The target is a type II toxin-antitoxin system VapC family toxin from Bifidobacterium.

Target sequence: MTGQDQIAYPRRAVVDTCVILNVALGEKDSLPSECLPRSKRLLADAIEQKELELFIPTMALIELISDHAINTQSGLTRSESRRAKRMLLDWCEQCGLPAVDLTAEAVEWFRQTSALQKLRPGDAAVLASAKYVNAEIVYTWDKRFIKVVEKANADVPLGITACPPPEIPKIMREMTLFDDLVPEPDL

Starting binder sequence: SNPIVEKYNSLSPRKQSLFLPLFFIEWKEHGDRMAKNKVFREAYEVLKEKFLERFGESAEDRFGIQ

Modelled complex:
């Protein structure tokens, strides 16, 4: 793969709940089908690329622990939902992604920006936590969250953005997440 | 000797916990193609034991792999 075939990542980023749920729910997630490969690539690249440090905010962990998040995105049976929740909890508890807390300092930063006051409390907690650890990006599929942060940055630069997981380069769209570890068969 | 297993073993415990679910999620989505490749088939058998050890449940049950 050449340099043009690589996705450019910030040094530090935070992932919102919906990205993780997208991967865990797969085809049964309510998001458009093009979201899943992008969510999967982001998580895989957090494993592979030393340059990207990807965090999960503790508020996102609370949302994953809540049955509400899984139930609202459901095309799953009860059994499938319980399995998805257990996998997500294992990812968060056992070493999946490093967690970051909502601190008083993060709340103070959030309070200083009136344009951000339109955010739902969960989104606000995610963004404030990301800023506290000097993340450059919050990765999310939530269009309203993205739009509020975009408008706030247009008013006064915040030093942090919210955006969807990156587009997949055309060459990568035909690959599994693991194809680059496997020698190309020549016969 | 399997490059997928070698990559897994080189990771920190935290990254191993992310790697395992992603591998089986990929297998659920693309397993027909992956199963045609010996490297993927060998990795599947090793990593399913690693998944059981780490998570206490079979990957096949958790991800609905048949």
């Amino acid at each position: 793969m050449t340099g043009q075939d690589q996705i450019a990542y910030p040094r530090r980023a935070v992932v919102d709940t919906c990205v993780i749920l997208n991967v865990a729910l797969g085809e049964k997630d309510s998001l458009p089908s093009e979201c899943l490969p992008r969510s999967k690539r982001l998580l895989a690249d957090a494993i592979e690329q030393k340059e990207l440090e990807l965090f999960i905010p503790t508020m996102a962990l609370i949302e994953l622990i809540s049955d509400h998040a899984i139930n609202t995105q459901s095309g799953l049976t009860r059994s499938e939902s319980r399995r998805a929740k257990r996998m997500l909890l294992d990812w968060c508890e056992q070493c999946g992604l490093p967690a970051v807390d909502l601190t008083a300092e993060a709340v103070e930063w959030f309070r200083q920006t009136s344009a951000l006051q339109k955010l739902r409390p969960g989104d606000a907690a995610v963004l404030a936590s990301a800023k506290y650890v000097n993340a450059e990006i919050v990765y999310t599929w939530d269009k309203r969250f993205i739009k509020v942060v975009e408008k706030a940055n247009a008013d006064v630069p915040l030093g942090i953005t919210a955006c969807p997981p990156p587009e997949i380069p055309k060459i990568m769209r035909e690959m599994t997440l693991f194809d680059d570890l496997v020698p190309e068969p020549d016969l | 000797s399997n490059p997928i297993v070698e990559k897994y073993n080189s990771l920190s415990p935290r990254k191993q916990s992310l790697f395992l679910p992603l591998f089986f999620i990929e297998w659920k989505e693309h397993g027909d193609r992956m199963a045609k490749n010996k490297v993927f088939r060998e990795a599947y058998e090793v990593l399913k034991e690693k998944f059981l050890e780490r998570f206490g449940e079979s990957a096949e049950d958790r991800f609905g792999i048949q």

All structures and binding outcomes described here are computational predictions, not measurements.

The first trial makes the changes Arg33Tyr/Asn37Leu, and the prediction is that binding goes down. In the starting binder, Arg33 of the second helix forms a salt bridge with the target's Asp179, while Asn37, in a loop, only grazes the target's Val182. The variant cannot be placed reliably on the target. Tyrosine lacks the charge that pairs with aspartate, a plausible cause, although the two changes cannot be separated. The starting design remains the running best.

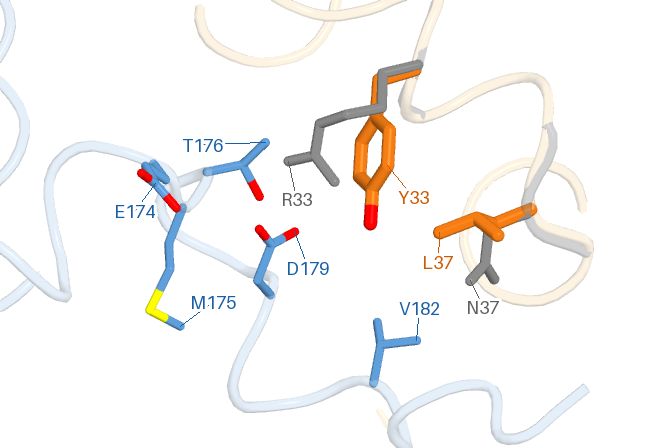
Arg33Tyr/Asn37Leu overlaid on the earlier pose near Thr176, Asp179 and Val182, with old side chains gray, new ones orange and target residues blue. Dashes in these pictures mark polar contacts in a single prediction; the text follows the consensus of the predictions, so the two can differ.

In the next trial, the model estimates that Phe19Ser greatly diminishes binding. Phe19, on the binder's second helix, rests against the target's Ile47 and Phe178, and with serine no dependable binding arrangement emerges. A small polar side chain probably leaves these hydrophobic neighbors without a partner. Phenylalanine stays.

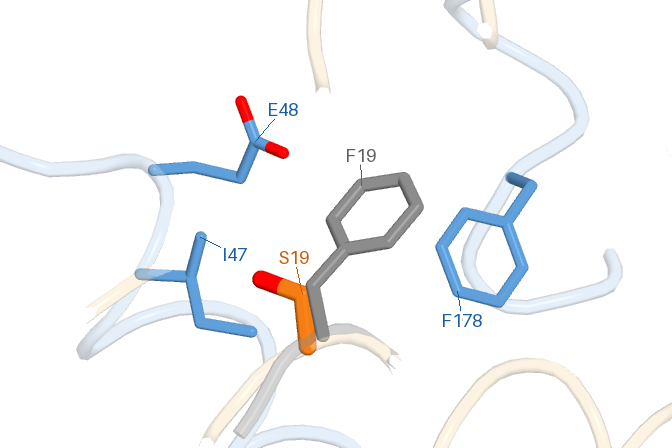
Phe19Ser overlaid on the earlier pose beside the target's Ile47 and Phe178.

Following Phe23Ser/Glu57Leu, predicted binding is sharply reduced. The binder's Phe23, one turn along from Phe19, also meets the target's Phe178, and Glu57, in a binder loop, pairs with the target's Arg86. The variant has no trustworthy pose. Giving up either the aromatic ring or the negative charge could be responsible, and neither change is kept.

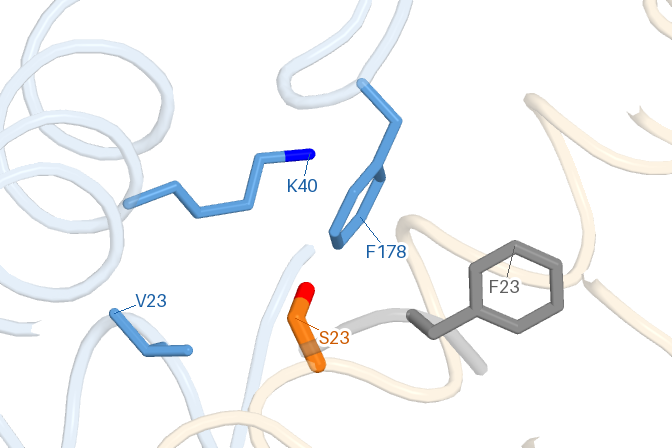
Phe23Ser overlaid on the earlier pose near the target's Val23, Lys40 and Phe178.

With Val39Tyr, binding is tentatively predicted to be about the same. Val39, in the binder's third helix, lies against the target's Val182. Tyrosine preserves this contact and reaches the target's Pro183 as well. The site apparently has room for a ring but offers little reward for it, so the running best keeps valine.

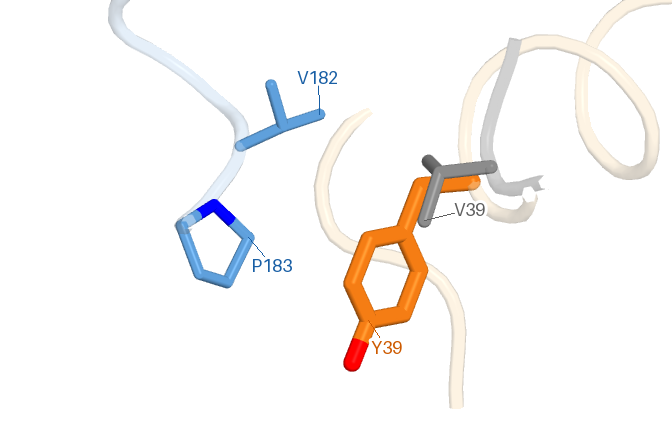
Val39Tyr beside the target's Val182 and Pro183.

For Arg14Tyr, the computed verdict is weaker binding. Arg14, early in the binder's second helix, lies along the target loop containing Cys95, Gly96 and Pro98. The tyrosine variant's position on the target is uncertain. A rigid ring may fit this loop less easily than a flexible chain, but the contacts do not establish a cause. The change is discarded.

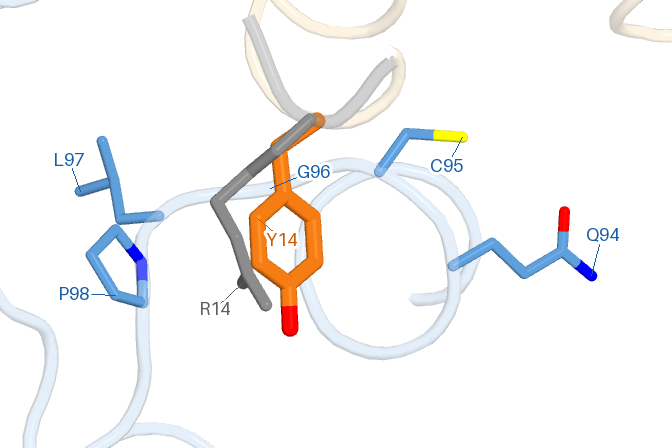
Arg14Tyr by the target loop from Gln94 to Pro98.

The model estimates that Ile4Asn/Glu29Pro weakens binding considerably. Ile4, in the binder's first helix, makes hydrophobic contact with the target's Leu181 and Val182, whereas Glu29, in the second, only brushes the target's Leu36 and Lys40. No reliable complex results. Asparagine is a poor match for greasy side chains, and proline cannot donate the backbone hydrogen bond a helix needs, so either could do the damage. Both are dropped.

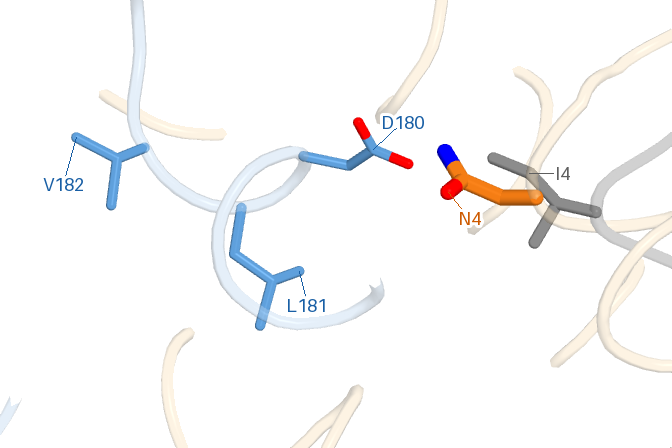
Ile4Asn near the target's Leu181 and Val182.

Following Pro21Arg, predicted binding is greatly enhanced. Pro21, within the binder's second helix, contacts only the target's Trp91. Arginine retains that contact, lies against the target's Gln94 and hydrogen-bonds to the backbone of Asp90 and Gln94. The binder's Arg14 also picks up the target's Leu97. Arginine probably suits this site because its long stem can rest on the tryptophan while its tip reaches backbone carbonyls where a target helix gives way to a loop. Removing a proline may also steady the binder's helix. This variant becomes the running best.

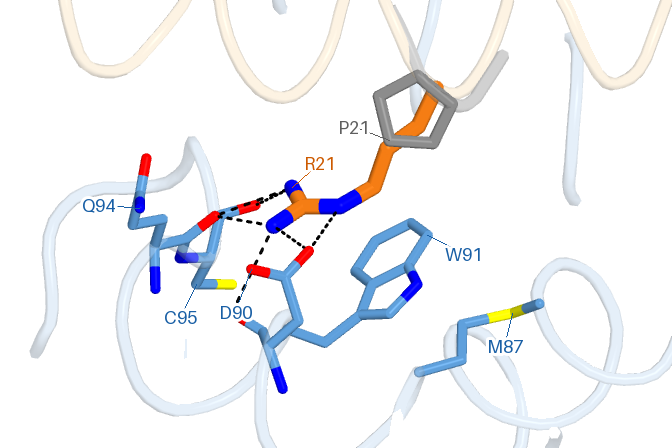
Pro21Arg among the target's Asp90, Trp91, Gln94 and Cys95.

After Lys15Glu, the expectation is much weaker binding. Lys15, on the binder's second helix, leans on the target's Ile47, and in the starting design it also hydrogen-bonds to that residue's backbone. With glutamate, the model finds no convincing placement. The shorter, acidic side chain offers less hydrocarbon, cannot donate to a carbonyl and may be repelled by the target's neighboring Glu48. Lysine is retained.

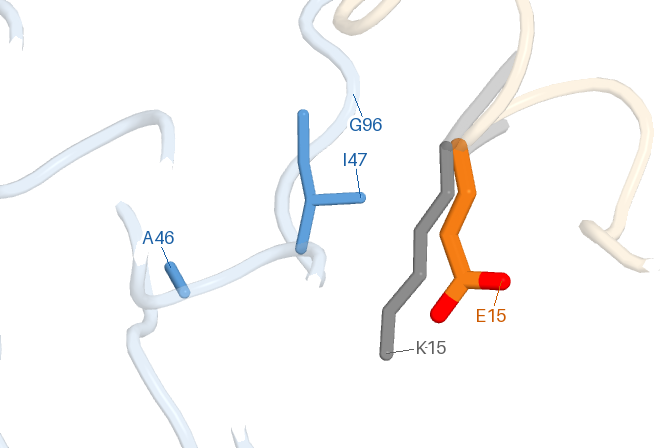
Lys15Glu overlaid on the earlier pose near the target's Ala46, Ile47 and Gly96.

For Arg14Glu/Phe19Tyr, the prediction is that binding goes up. In the running best, Arg14 lies along the target's Gly96, Leu97 and Pro98, while glutamate only skims Gly96. Phe19 by now contacts just the target's Phe178, and tyrosine engages both Phe178 and Ile47. Elsewhere, the binder's Ile4 gains contact with the target's Phe178 and its Phe63 with the target's Met87, while Arg21 loses its hydrogen bond to the target's Asp90 backbone.

Closer hydrophobic packing could explain the gain, but neither change is tested alone. The result does suggest that arginine's contacts at position 14 are dispensable, so their loss is unlikely to be the whole explanation for Arg14Tyr. Both changes are carried into the new running best.

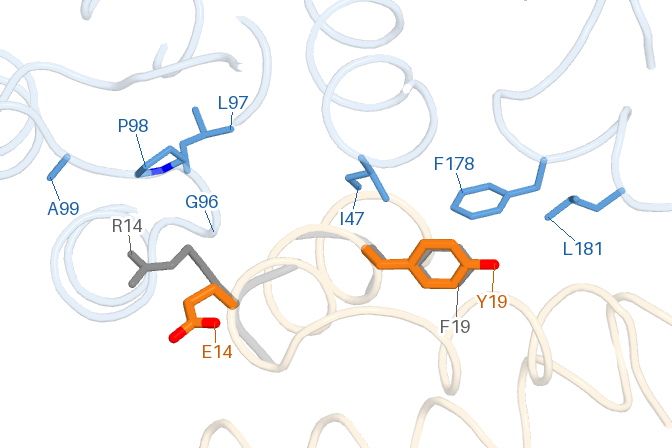
Arg14Glu/Phe19Tyr with the target's Ile47, Gly96, Pro98 and Phe178.

The model estimates that Glu26Tyr/Phe55Ala severely diminishes binding. Glu26, in the binder's second helix, forms a salt bridge with the target's Lys40, fits against the target loop from Thr176 to Phe178 and hydrogen-bonds to the backbone of Leu177. Phe55, in the third helix, covers the target's Asp90 and Gln94. The variant lacks a credible pose. Tyrosine cannot reproduce the carboxylate's charge pairing, and alanine removes most of a broad contact surface, so both may contribute. Neither is adopted.

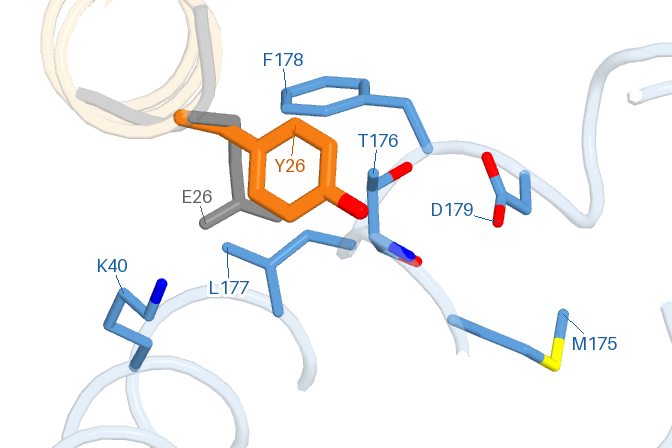
Glu26Tyr overlaid on the earlier pose near the target's Lys40, Thr176, Leu177 and Phe178.

Following Arg62Glu, predicted binding is much reduced. Arg62, on the binder's fourth helix, forms a salt bridge with the target's Asp90 despite sitting near the target's positive Arg86. Glutamate replaces that bridge with a close approach of two negative charges. The binder's Ile4 also parts from the target's Phe178, and Arg21 gains contact with the target's Asp90 but loses a hydrogen bond to the Cys95 backbone. Complementing Asp90 appears to matter more than avoiding Arg86, and arginine stays.

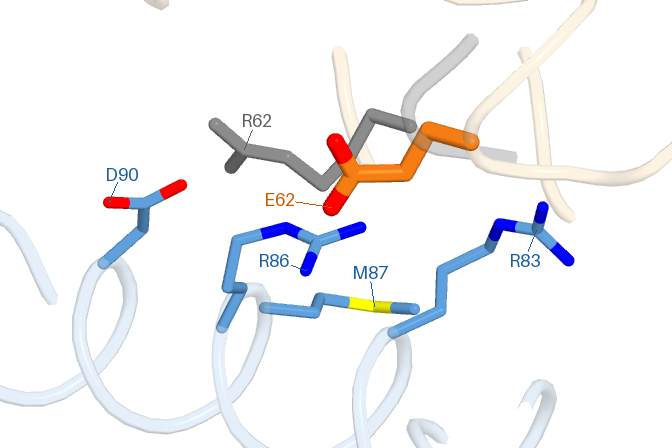
Arg62Glu among the target's Arg83, Arg86, Met87 and Asp90.

With Ile25Leu/Phe63His, binding is expected to be far poorer. At position 25 of the binder's second helix, leucine is as marginal as isoleucine in its contact with the target's Val23 and Lys40. Phe63, in the fourth helix, rests on the target's Met87, whereas histidine has no consistent partner. The binder's Lys15 also leaves the target's Ile47, and Arg62 is no longer close to the target's Arg86. The smaller, more polar ring is the likelier cause, though this trial does not isolate it. The running best is unchanged.

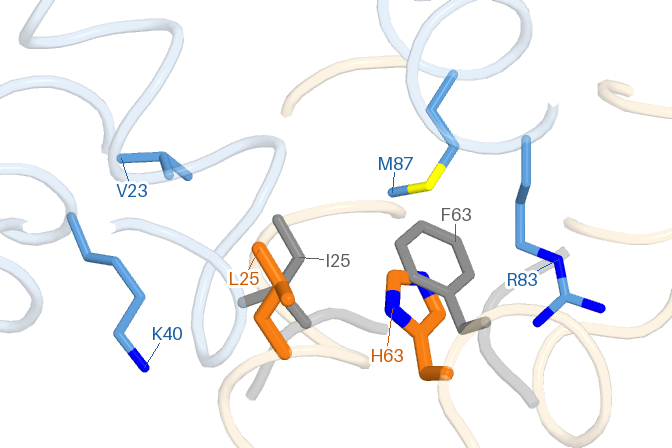
Ile25Leu/Phe63His with the target's Val23, Lys40, Arg83 and Met87.

For Gly64Pro, the computed verdict is that binding stays roughly level. Gly64, in the loop at the binder's end, scarcely reaches the target's Arg83. Proline sits against it, and the binder's Arg54 gains contact with the target's Gln94. As with Val39Tyr, extra contact brings no clear benefit, and the change is not carried forward.

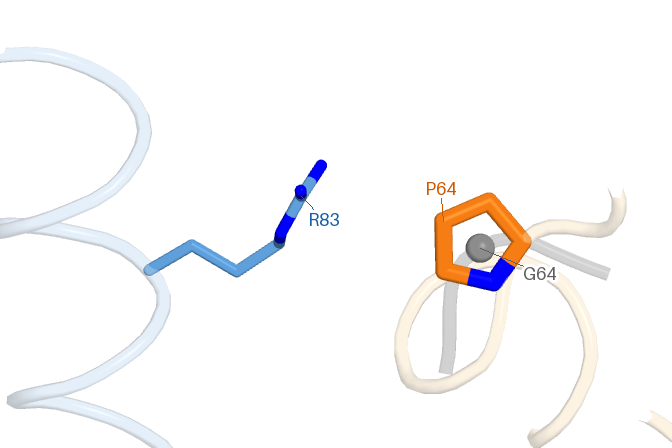
Gly64Pro beside the target's Arg83.

The model estimates that Lys36His leaves binding essentially unchanged. Lys36, at the end of the binder's second helix, makes only glancing contact with the target's Asp186, and histidine makes no lasting contact at all. This position seems to contribute little, and the running best keeps lysine.

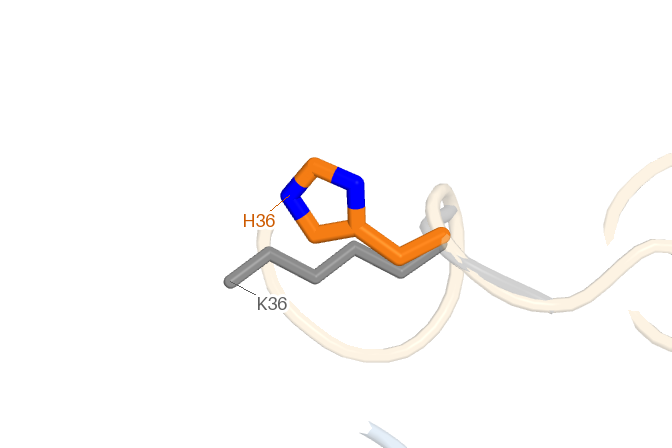
Lys36His, with no target residue near enough to be drawn.

Following Leu18Asn/Arg62His, predicted binding is reduced substantially. Leu18, on the binder's second helix, contacts the target's Ile47 and Trp91, while Arg62 supplies the salt bridge to the target's Asp90. The variant cannot be positioned with confidence. Asparagine brings a polar amide to a hydrophobic site, and histidine is shorter than arginine and mostly uncharged, so each is a plausible liability. Both are set aside.

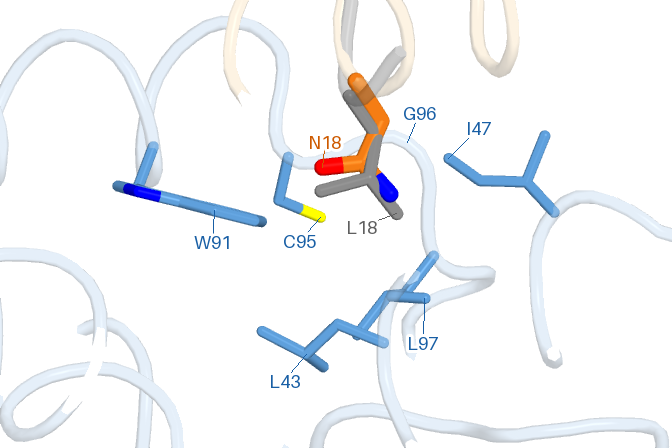
Leu18Asn near the target's Leu43, Ile47 and Trp91.

After Arg21Ile, binding is provisionally predicted to be weaker. In the running best, Arg21 rests on the target's Trp91 and hydrogen-bonds to the backbone of Gln94 and Cys95. Isoleucine keeps only the tryptophan contact, much as the original proline did. Since both nonpolar residues fare worse than arginine, its advantage probably lies at least partly in those hydrogen bonds. Arginine is retained.

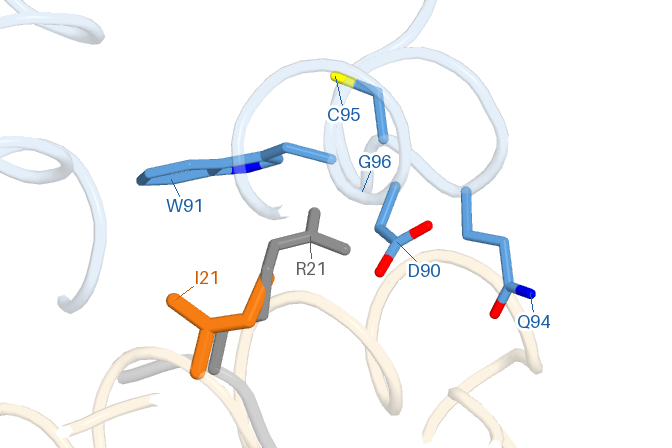
Arg21Ile by the target's Trp91, Gln94 and Cys95.

For Arg62His alone, the prediction is that binding goes down. Histidine forfeits the salt bridge to the target's Asp90 and only lightly meets the target's Arg83 and Met87. The binder's Glu14 settles against the target's Gly96, but Arg21 loses its hydrogen bonds to the target backbone and Glu57 its bridge to the target's Arg86. The penalty is milder than with glutamate, consistent with losing an attraction without adding a repulsion. It is also milder than for Leu18Asn/Arg62His, which suggests that Leu18Asn does harm of its own. The change is not kept.

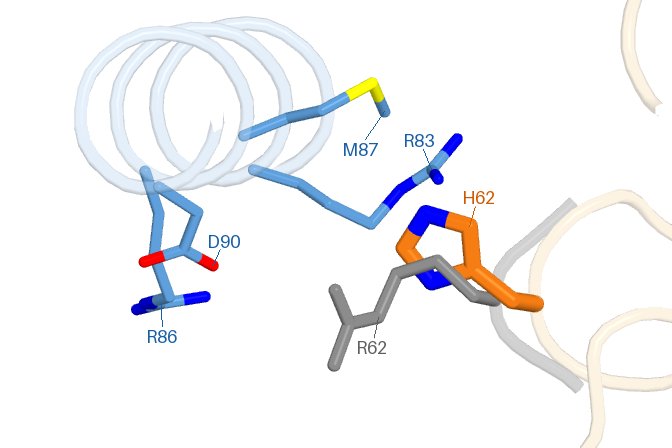
Arg62His among the target's Arg83, Arg86, Met87 and Asp90.

The best design overall carries Arg14Glu/Phe19Tyr/Pro21Arg. It has a confidently modelled interface and is predicted to bind far better than the starting design.

Final binder sequence: SNPIVEKYNSLSPEKQSLYLRLFFIEWKEHGDRMAKNKVFREAYEVLKEKFLERFGESAEDRFGIQ

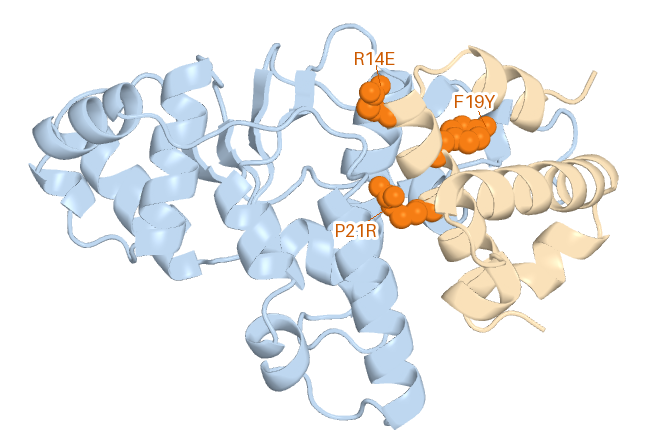
The whole final complex, with the target pale blue, the binder pale orange and the side chains that differ from the start as orange spheres.

The predictions favor a binder whose second helix presents a hydrophobic face to the target's Ile47, Trp91 and Phe178, with leucine at position 18, an aromatic ring at 19 and lysine alongside at 15. They favor arginine at binder position 21, able both to rest on the target's Trp91 and to bond with the backbone of Gln94 and Cys95, and arginine at 62 opposite the target's Asp90. Evidence from paired changes, which is less direct, supports keeping the binder's hydrophobic Ile4, Phe23, Phe55 and Phe63, along with Glu26, Arg33 and Glu57 facing the target's Lys40, Asp179 and Arg86, respectively.

The predictions disfavor small or polar replacements on the hydrophobic face, acidic residues at binder positions 15 and 62, tyrosine at 14 and probably proline within the second helix. The changes tried at positions 36, 39 and 64 make little predicted difference, so added contact at the margins appears to count for less than well-matched chemistry at the core of the interface.